A binder for this site on the DUF2004 domain-containing protein from an Anaerolineae bacterium faces a problem of mixed chemistry. Greasy side chains on the target's helices lie beside strands bearing both aromatic rings and acidic groups, so the binder must cover nonpolar surface without stranding charges away from water.

The target sequence: MMVSTNGLDNSIEELAEDVLQMELTEEAFEELAASEGAMIVELAYWSASLADELEETTPTPEERQVIDLDMYLDDNTLLELYGVSLFRAESADPITGLEALEAALVDLAGSGGALYEVAETDEGDLALVFAVEEELRLILVVGAWSVSDWDELPEE

The starting design, a 63-residue minibinder with three helices: SIEEKMKELFSKVVEIIINSEDPREEVIELLKENIEILSESKNKYKFLDKVEFLLRKMERIRR

Co-folded model of the target and the binder:
Amino acid sequence: MMVSTNGLDNSIEELAEDVLQMELTEEAFEELAASEGAMIVELAYWSASLADELEETTPTPEERQVIDLDMYLDDNTLLELYGVSLFRAESADPITGLEALEAALVDLAGSGGALYEVAETDEGDLALVFAVEEELRLILVVGAWSVSDWDELPEE
Amino acid sequence: SIEEKMKELFSKVVEIIINSEDPREEVIELLKENIEILSESKNKYKFLDKVEFLLRKMERIRR
């Protein structure tokens, strides 16, 4: 058990304040757009969320529409994405169900999916558009994100 | 204000993450105790994303 350490406390708060982005500013947009064209090398995703634990009606796996996602790009960018909804390019409805969400992500990564466009929704959320050979495939709508560099891929 | 209450809640979350052996369960309990404040906030889900970010980063640091 760690006893309170002011240095560690400050580092944790600073990490959340300095690196986690929730607003699509010009600076954030330029940072993300620098990765346009980069291909997905690896994905790591999780389905458990605090929102699920707090809601009176917890969605079943078949009702789940929101996940968190780490995306490793071939330009050595790591995108940590939180509160992610997935849309197929021709659909206005989010992909629903854990199995369908996972299948869509695996298919995108396995097909050589690349970040095609960084955009903003009407509600002001980050939208990441992915394509395979310039054919649009998935749109990720993201609640919060962090951009960093990766030097190792996650272990299976 | 709601904003001040949310800032105080976040500070309590950070304290749990630093001091607890099992921070995720304790954070969930804290958030449930403050569900009314969360429900009144227009930034509820962004707040929860920030908390998830911290929990995950601390797990990486400690491992």

All structures and outcomes here came from a structural model, so they are plausible predictions that no experiment has checked. Each variant made one substitution in the running best, initially the starting design, and was compared with it.

The first variant, L54A, shortened a leucine on the binder's third helix that packed against the target's A16. Computed binding was essentially unchanged, and the starting design stayed. The alanine only grazed the target's I12, but the pose shifted and the binder's R56 met the target's D68, which may have offset the lost packing.

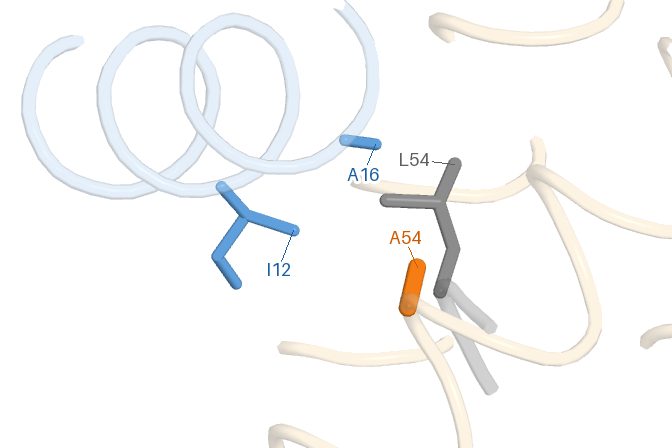
L54A, with the old side chain in gray, the new one in orange and the target's I12 and A16 in blue. The close-ups each come from a single predicted structure, whose polar contacts are dashed; only those that persist from model to model count as bonds in the text.

F53M replaced a ring that lay against the target's L15, V19, L20, Y82 and S146. The predicted gain was large, and this variant became the running best. Methionine kept V19, Y82 and S146 and reached M22 and W145, while the binder's K50 gained hydrogen bonds to the target backbone at L20 and M22. A flexible chain probably fitted between the target's helix and strands better than a rigid ring.

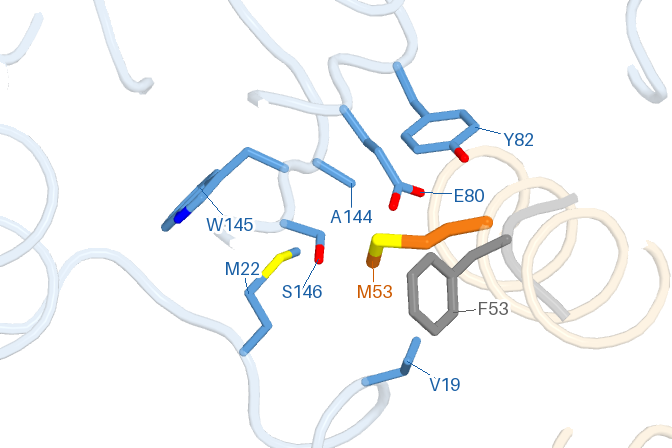
F53M, with target residues including V19, M22, Y82 and W145.

M53Y exchanged that methionine, and its packing from the target's V19 across to W145, for tyrosine. Computed binding fell sharply. The ring touched the target's A16, V19, L20 and Y82 but missed M22 and W145, much as phenylalanine had, again suggesting a poor fit for rings.

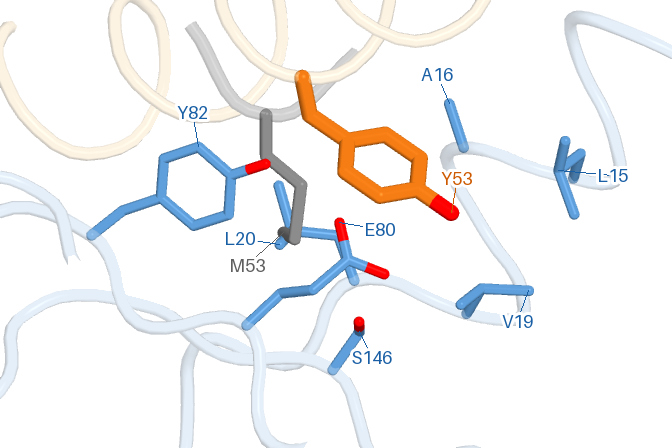
M53Y, with target residues including A16, V19, L20 and Y82.

K50I altered a lysine that packed on the target's V19 and M22 and hydrogen-bonded to the backbone of L20 and M22. A large predicted loss followed. Isoleucine retained only the M22 packing. Lysine probably served twice here, as a hydrocarbon stem and as an amine donor to backbone carbonyls.

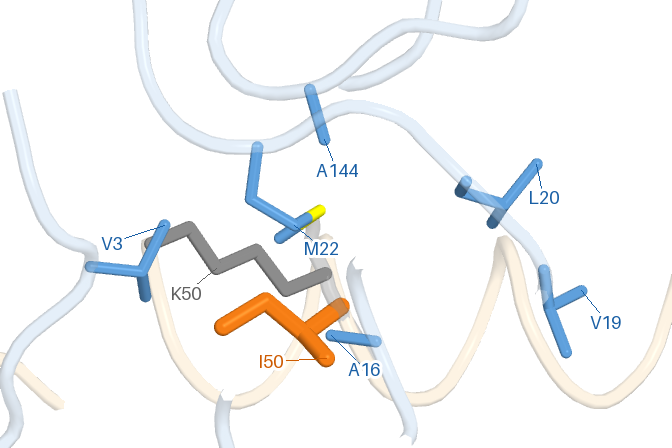
K50I, with target residues including V19, L20 and M22.

In K46Y, tyrosine took the place of a lysine salt-bridged to the target's D125. The result was a large predicted loss, and the model could no longer place the binder reliably. Losing the charge pair is a plausible cause, though the ring's bulk could also have mattered.

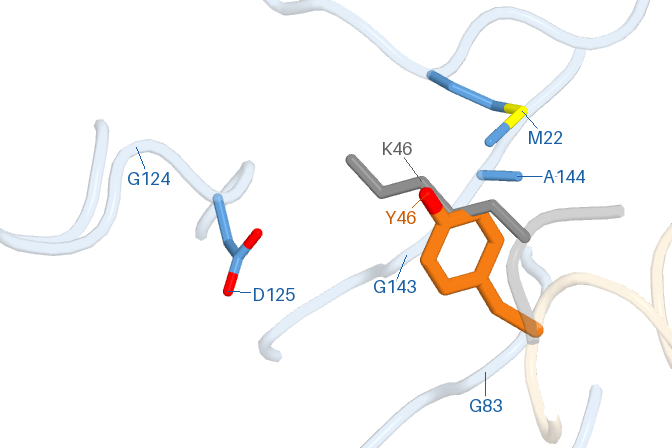
K46Y, with target residues including D125.

E52R reversed the charge of a glutamate that touched the target's L50 and Y82 and hydrogen-bonded to the L50 backbone, but sat near the acidic D68. Computed binding went up, making this the running best. Arginine packed on the target's A48 and L50 and formed a salt bridge with D68, presumably turning repulsion into attraction. The binder's K32 also paired with the target's E53.

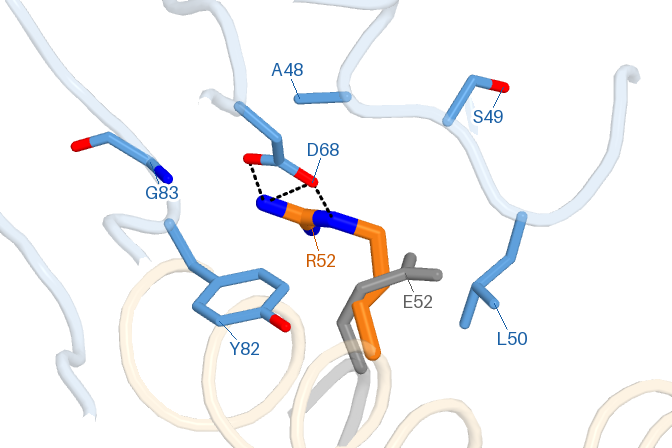
E52R, with target residues including A48, L50 and D68.

On the binder's first helix, F10M replaced a ring resting on the target's L20. This brought a predicted loss. Methionine touched the target's A16, V19 and L20, but the binder's K50 lost its hydrogen bond to the M22 backbone. The wider contact may have come at the expense of a more valuable one.

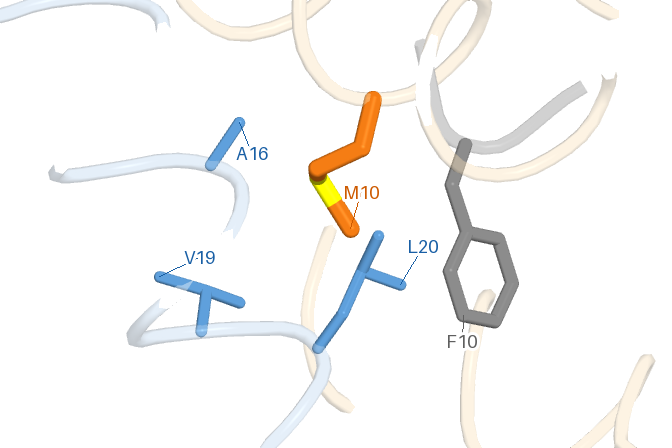
F10M, with the target's A16, V19 and L20.

I28M lengthened a side chain on the binder's second helix that packed against the target's L50. Computed binding went down. Methionine additionally reached the target's E53 and L54, yet the salt bridge from the binder's K32 to E53 disappeared, so the longer chain may have disturbed this edge of the interface.

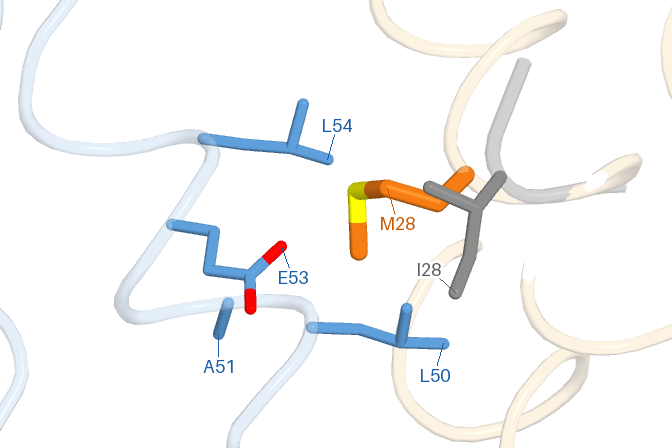
I28M, with target residues including L50, E53 and L54.

D49I removed an aspartate that paired with the target's R64 and packed on Y82 and G143. The model predicted a loss. Isoleucine added contacts with the target's G83 and A144, but these apparently could not repay the missing salt bridge.

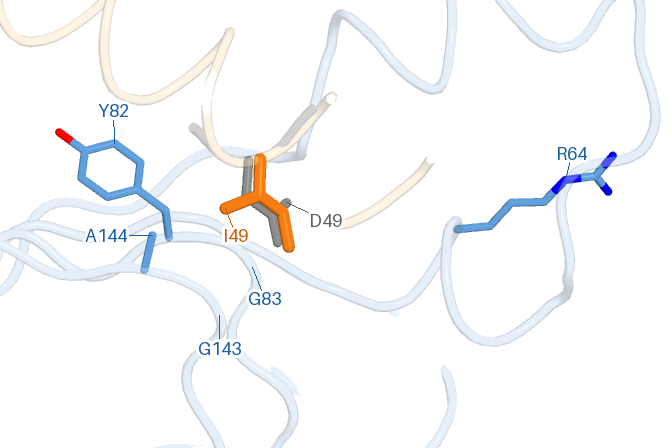
D49I, with the target's R64, Y82, G83, G143 and A144.

R56F changed an arginine that packed on the target's W46 and Y82, hydrogen-bonded to Y82 and formed salt bridges with D70 and E80. Computed binding dropped steeply, and no trustworthy pose emerged. Phenylalanine can lie against aromatic neighbors, but it probably left the acids beside them without a partner.

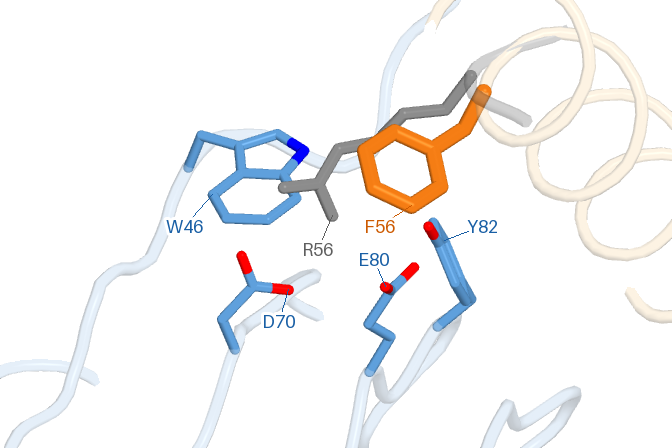
R56F laid onto the earlier design's pose, with the target's W46, D70, E80 and Y82.

M53I tried a branched side chain where methionine, in the running best, touched the target's V19, M22, Y82, A144 and W145. The predicted loss was large, with the binder's position left uncertain. Taken with phenylalanine and tyrosine, this suggested that hydrophobicity alone was insufficient and that a slender, flexible chain mattered.

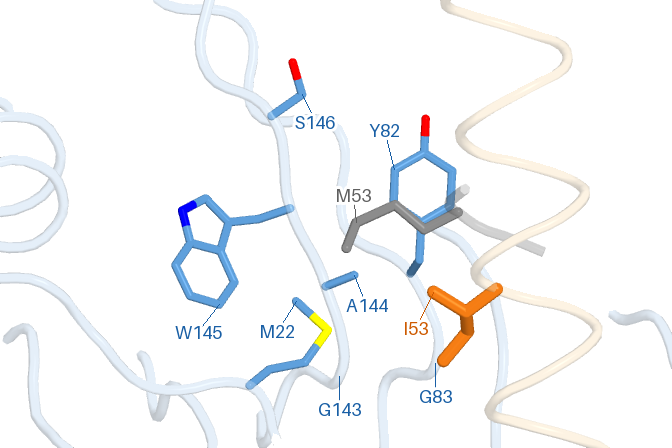
M53I, with target residues including M22, Y82, A144 and W145.

R52D put an acid in place of the arginine that packed on the target's A48 and L50 and paired with D68. Computed binding went far down. Like the original glutamate, aspartate hydrogen-bonded to the target's L50 backbone but sat near D68, likely restoring the repulsion.

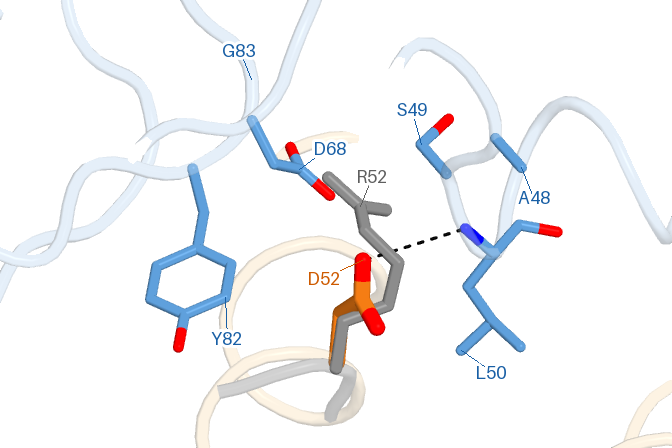
R52D, with target residues including A48, L50 and D68.

I28Y swapped the binder's isoleucine, which leaned on the target's L50, for an aromatic residue. It produced a predicted loss. Tyrosine touched the target's L54 instead, and the binder's K50 lost its packing on L20 and M22. As with methionine, a bigger residue here seemed to unsettle other contacts.

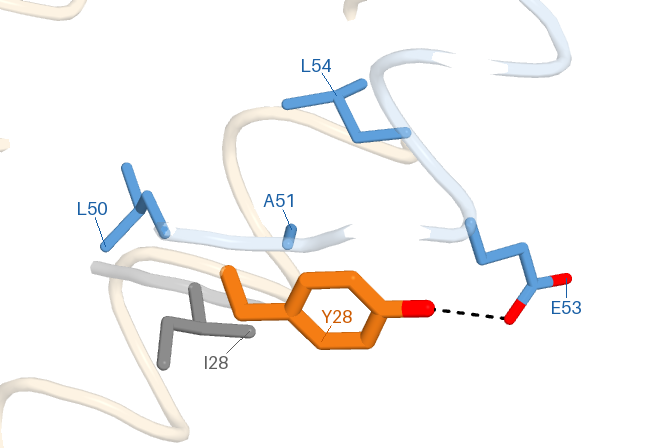
I28Y, with target residues including L50 and L54.

R52W offered a large neutral ring in place of the arginine that met the target's A48, L50 and D68. A large predicted loss resulted. Tryptophan packed on the target's L50 and Y82 and even hydrogen-bonded to D68. Together with both acids, this pointed to positive charge as arginine's likely advantage.

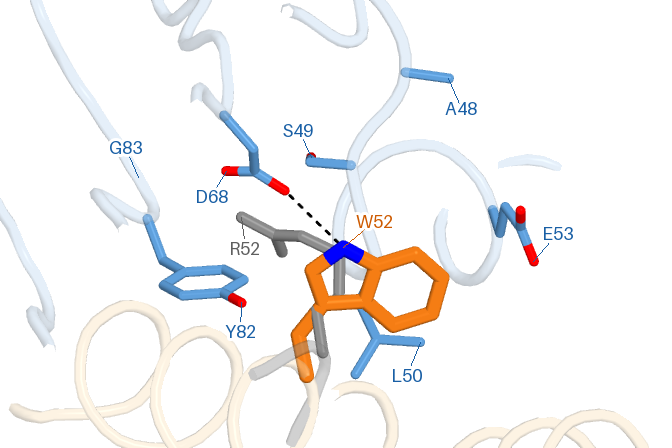
R52W, with target residues including L50, D68 and Y82.

K57L replaced a lysine that lay along the target's L15 and V19 and hydrogen-bonded to S146. Computed binding declined. Leucine kept only L15, probably because it lacked both the reach and the polar tip.

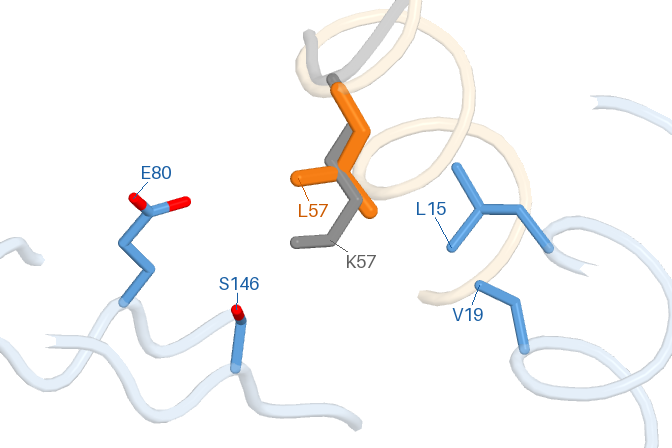
K57L, with the target's L15, V19, E80 and S146.

K57E gave the same lysine position, with its contacts to the target's L15, V19 and S146, a negative charge. The outcome was a predicted loss. Glutamate also kept only L15 and sat close to the target's E80. Repulsion may have contributed, but the lost V19 and S146 contacts were what it shared with leucine.

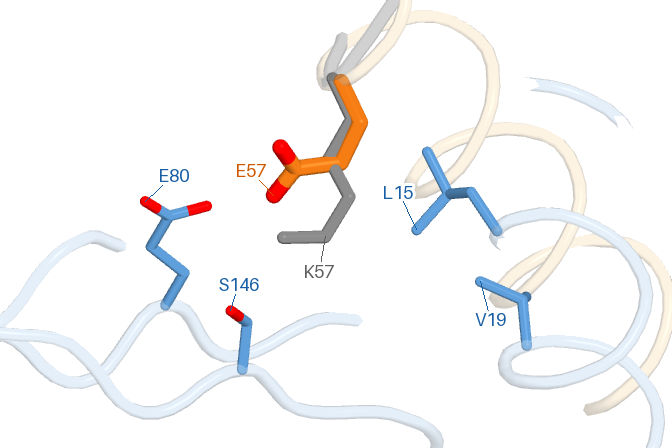
K57E, with the target's L15, V19, E80 and S146.

L48M modified a binder leucine that only brushed the target's L50. Computed binding went down, although methionine packed against the target's L50 and L54. Those contacts do not explain the result, but the binder's K32 again lost its salt bridge to the target's E53.

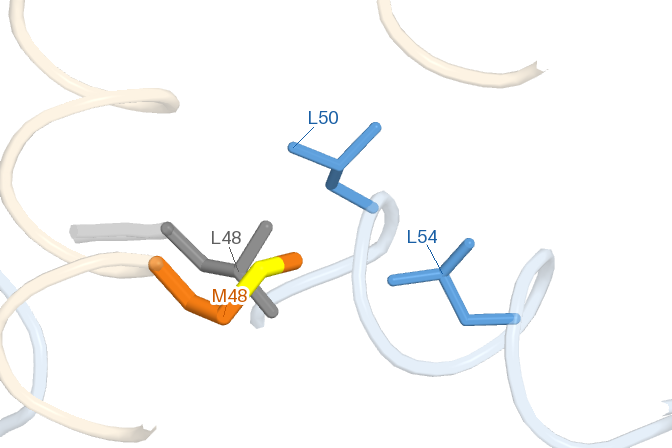
L48M, with the target's L50 and L54.

The best design overall was F53M+E52R, a large predicted gain over the start, with a confidently modelled interface.

Its sequence: SIEEKMKELFSKVVEIIINSEDPREEVIELLKENIEILSESKNKYKFLDKVRMLLRKMERIRR

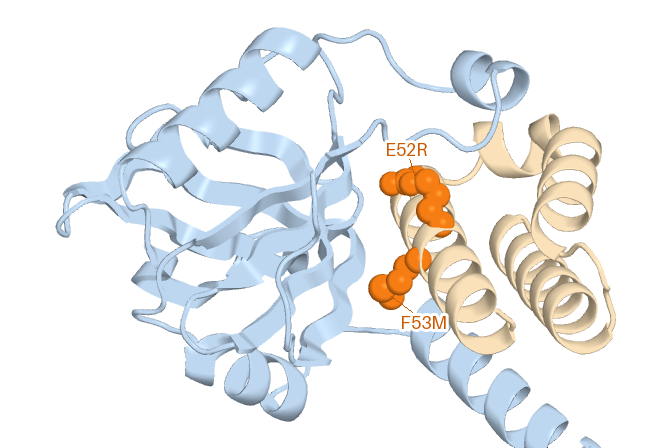
The final complex, with the target in pale blue, the binder in pale orange and the substituted side chains as orange spheres.

The predictions favor an interface carried by the binder's third helix. At its center, position 53 suits a flexible, unbranched methionine reaching the target's V19, M22, Y82 and W145, rather than a ring or isoleucine. Around it, they favor matched charges: the binder's R52 against the target's D68, R56 against D70 and E80, K46 against D125, and D49 against R64. Lysines at binder positions 50 and 57 supply both packing and hydrogen bonds, to the target's L20 and M22 backbone and to S146 respectively.

Toward the edges, the predictions favor keeping the binder's F10, I28 and L48, while its L54 tolerated alanine in the starting design. They argue against placing acids near the target's D68 or E80, trading paired charges for hydrophobic side chains, and adding local packing at the cost of polar contacts elsewhere.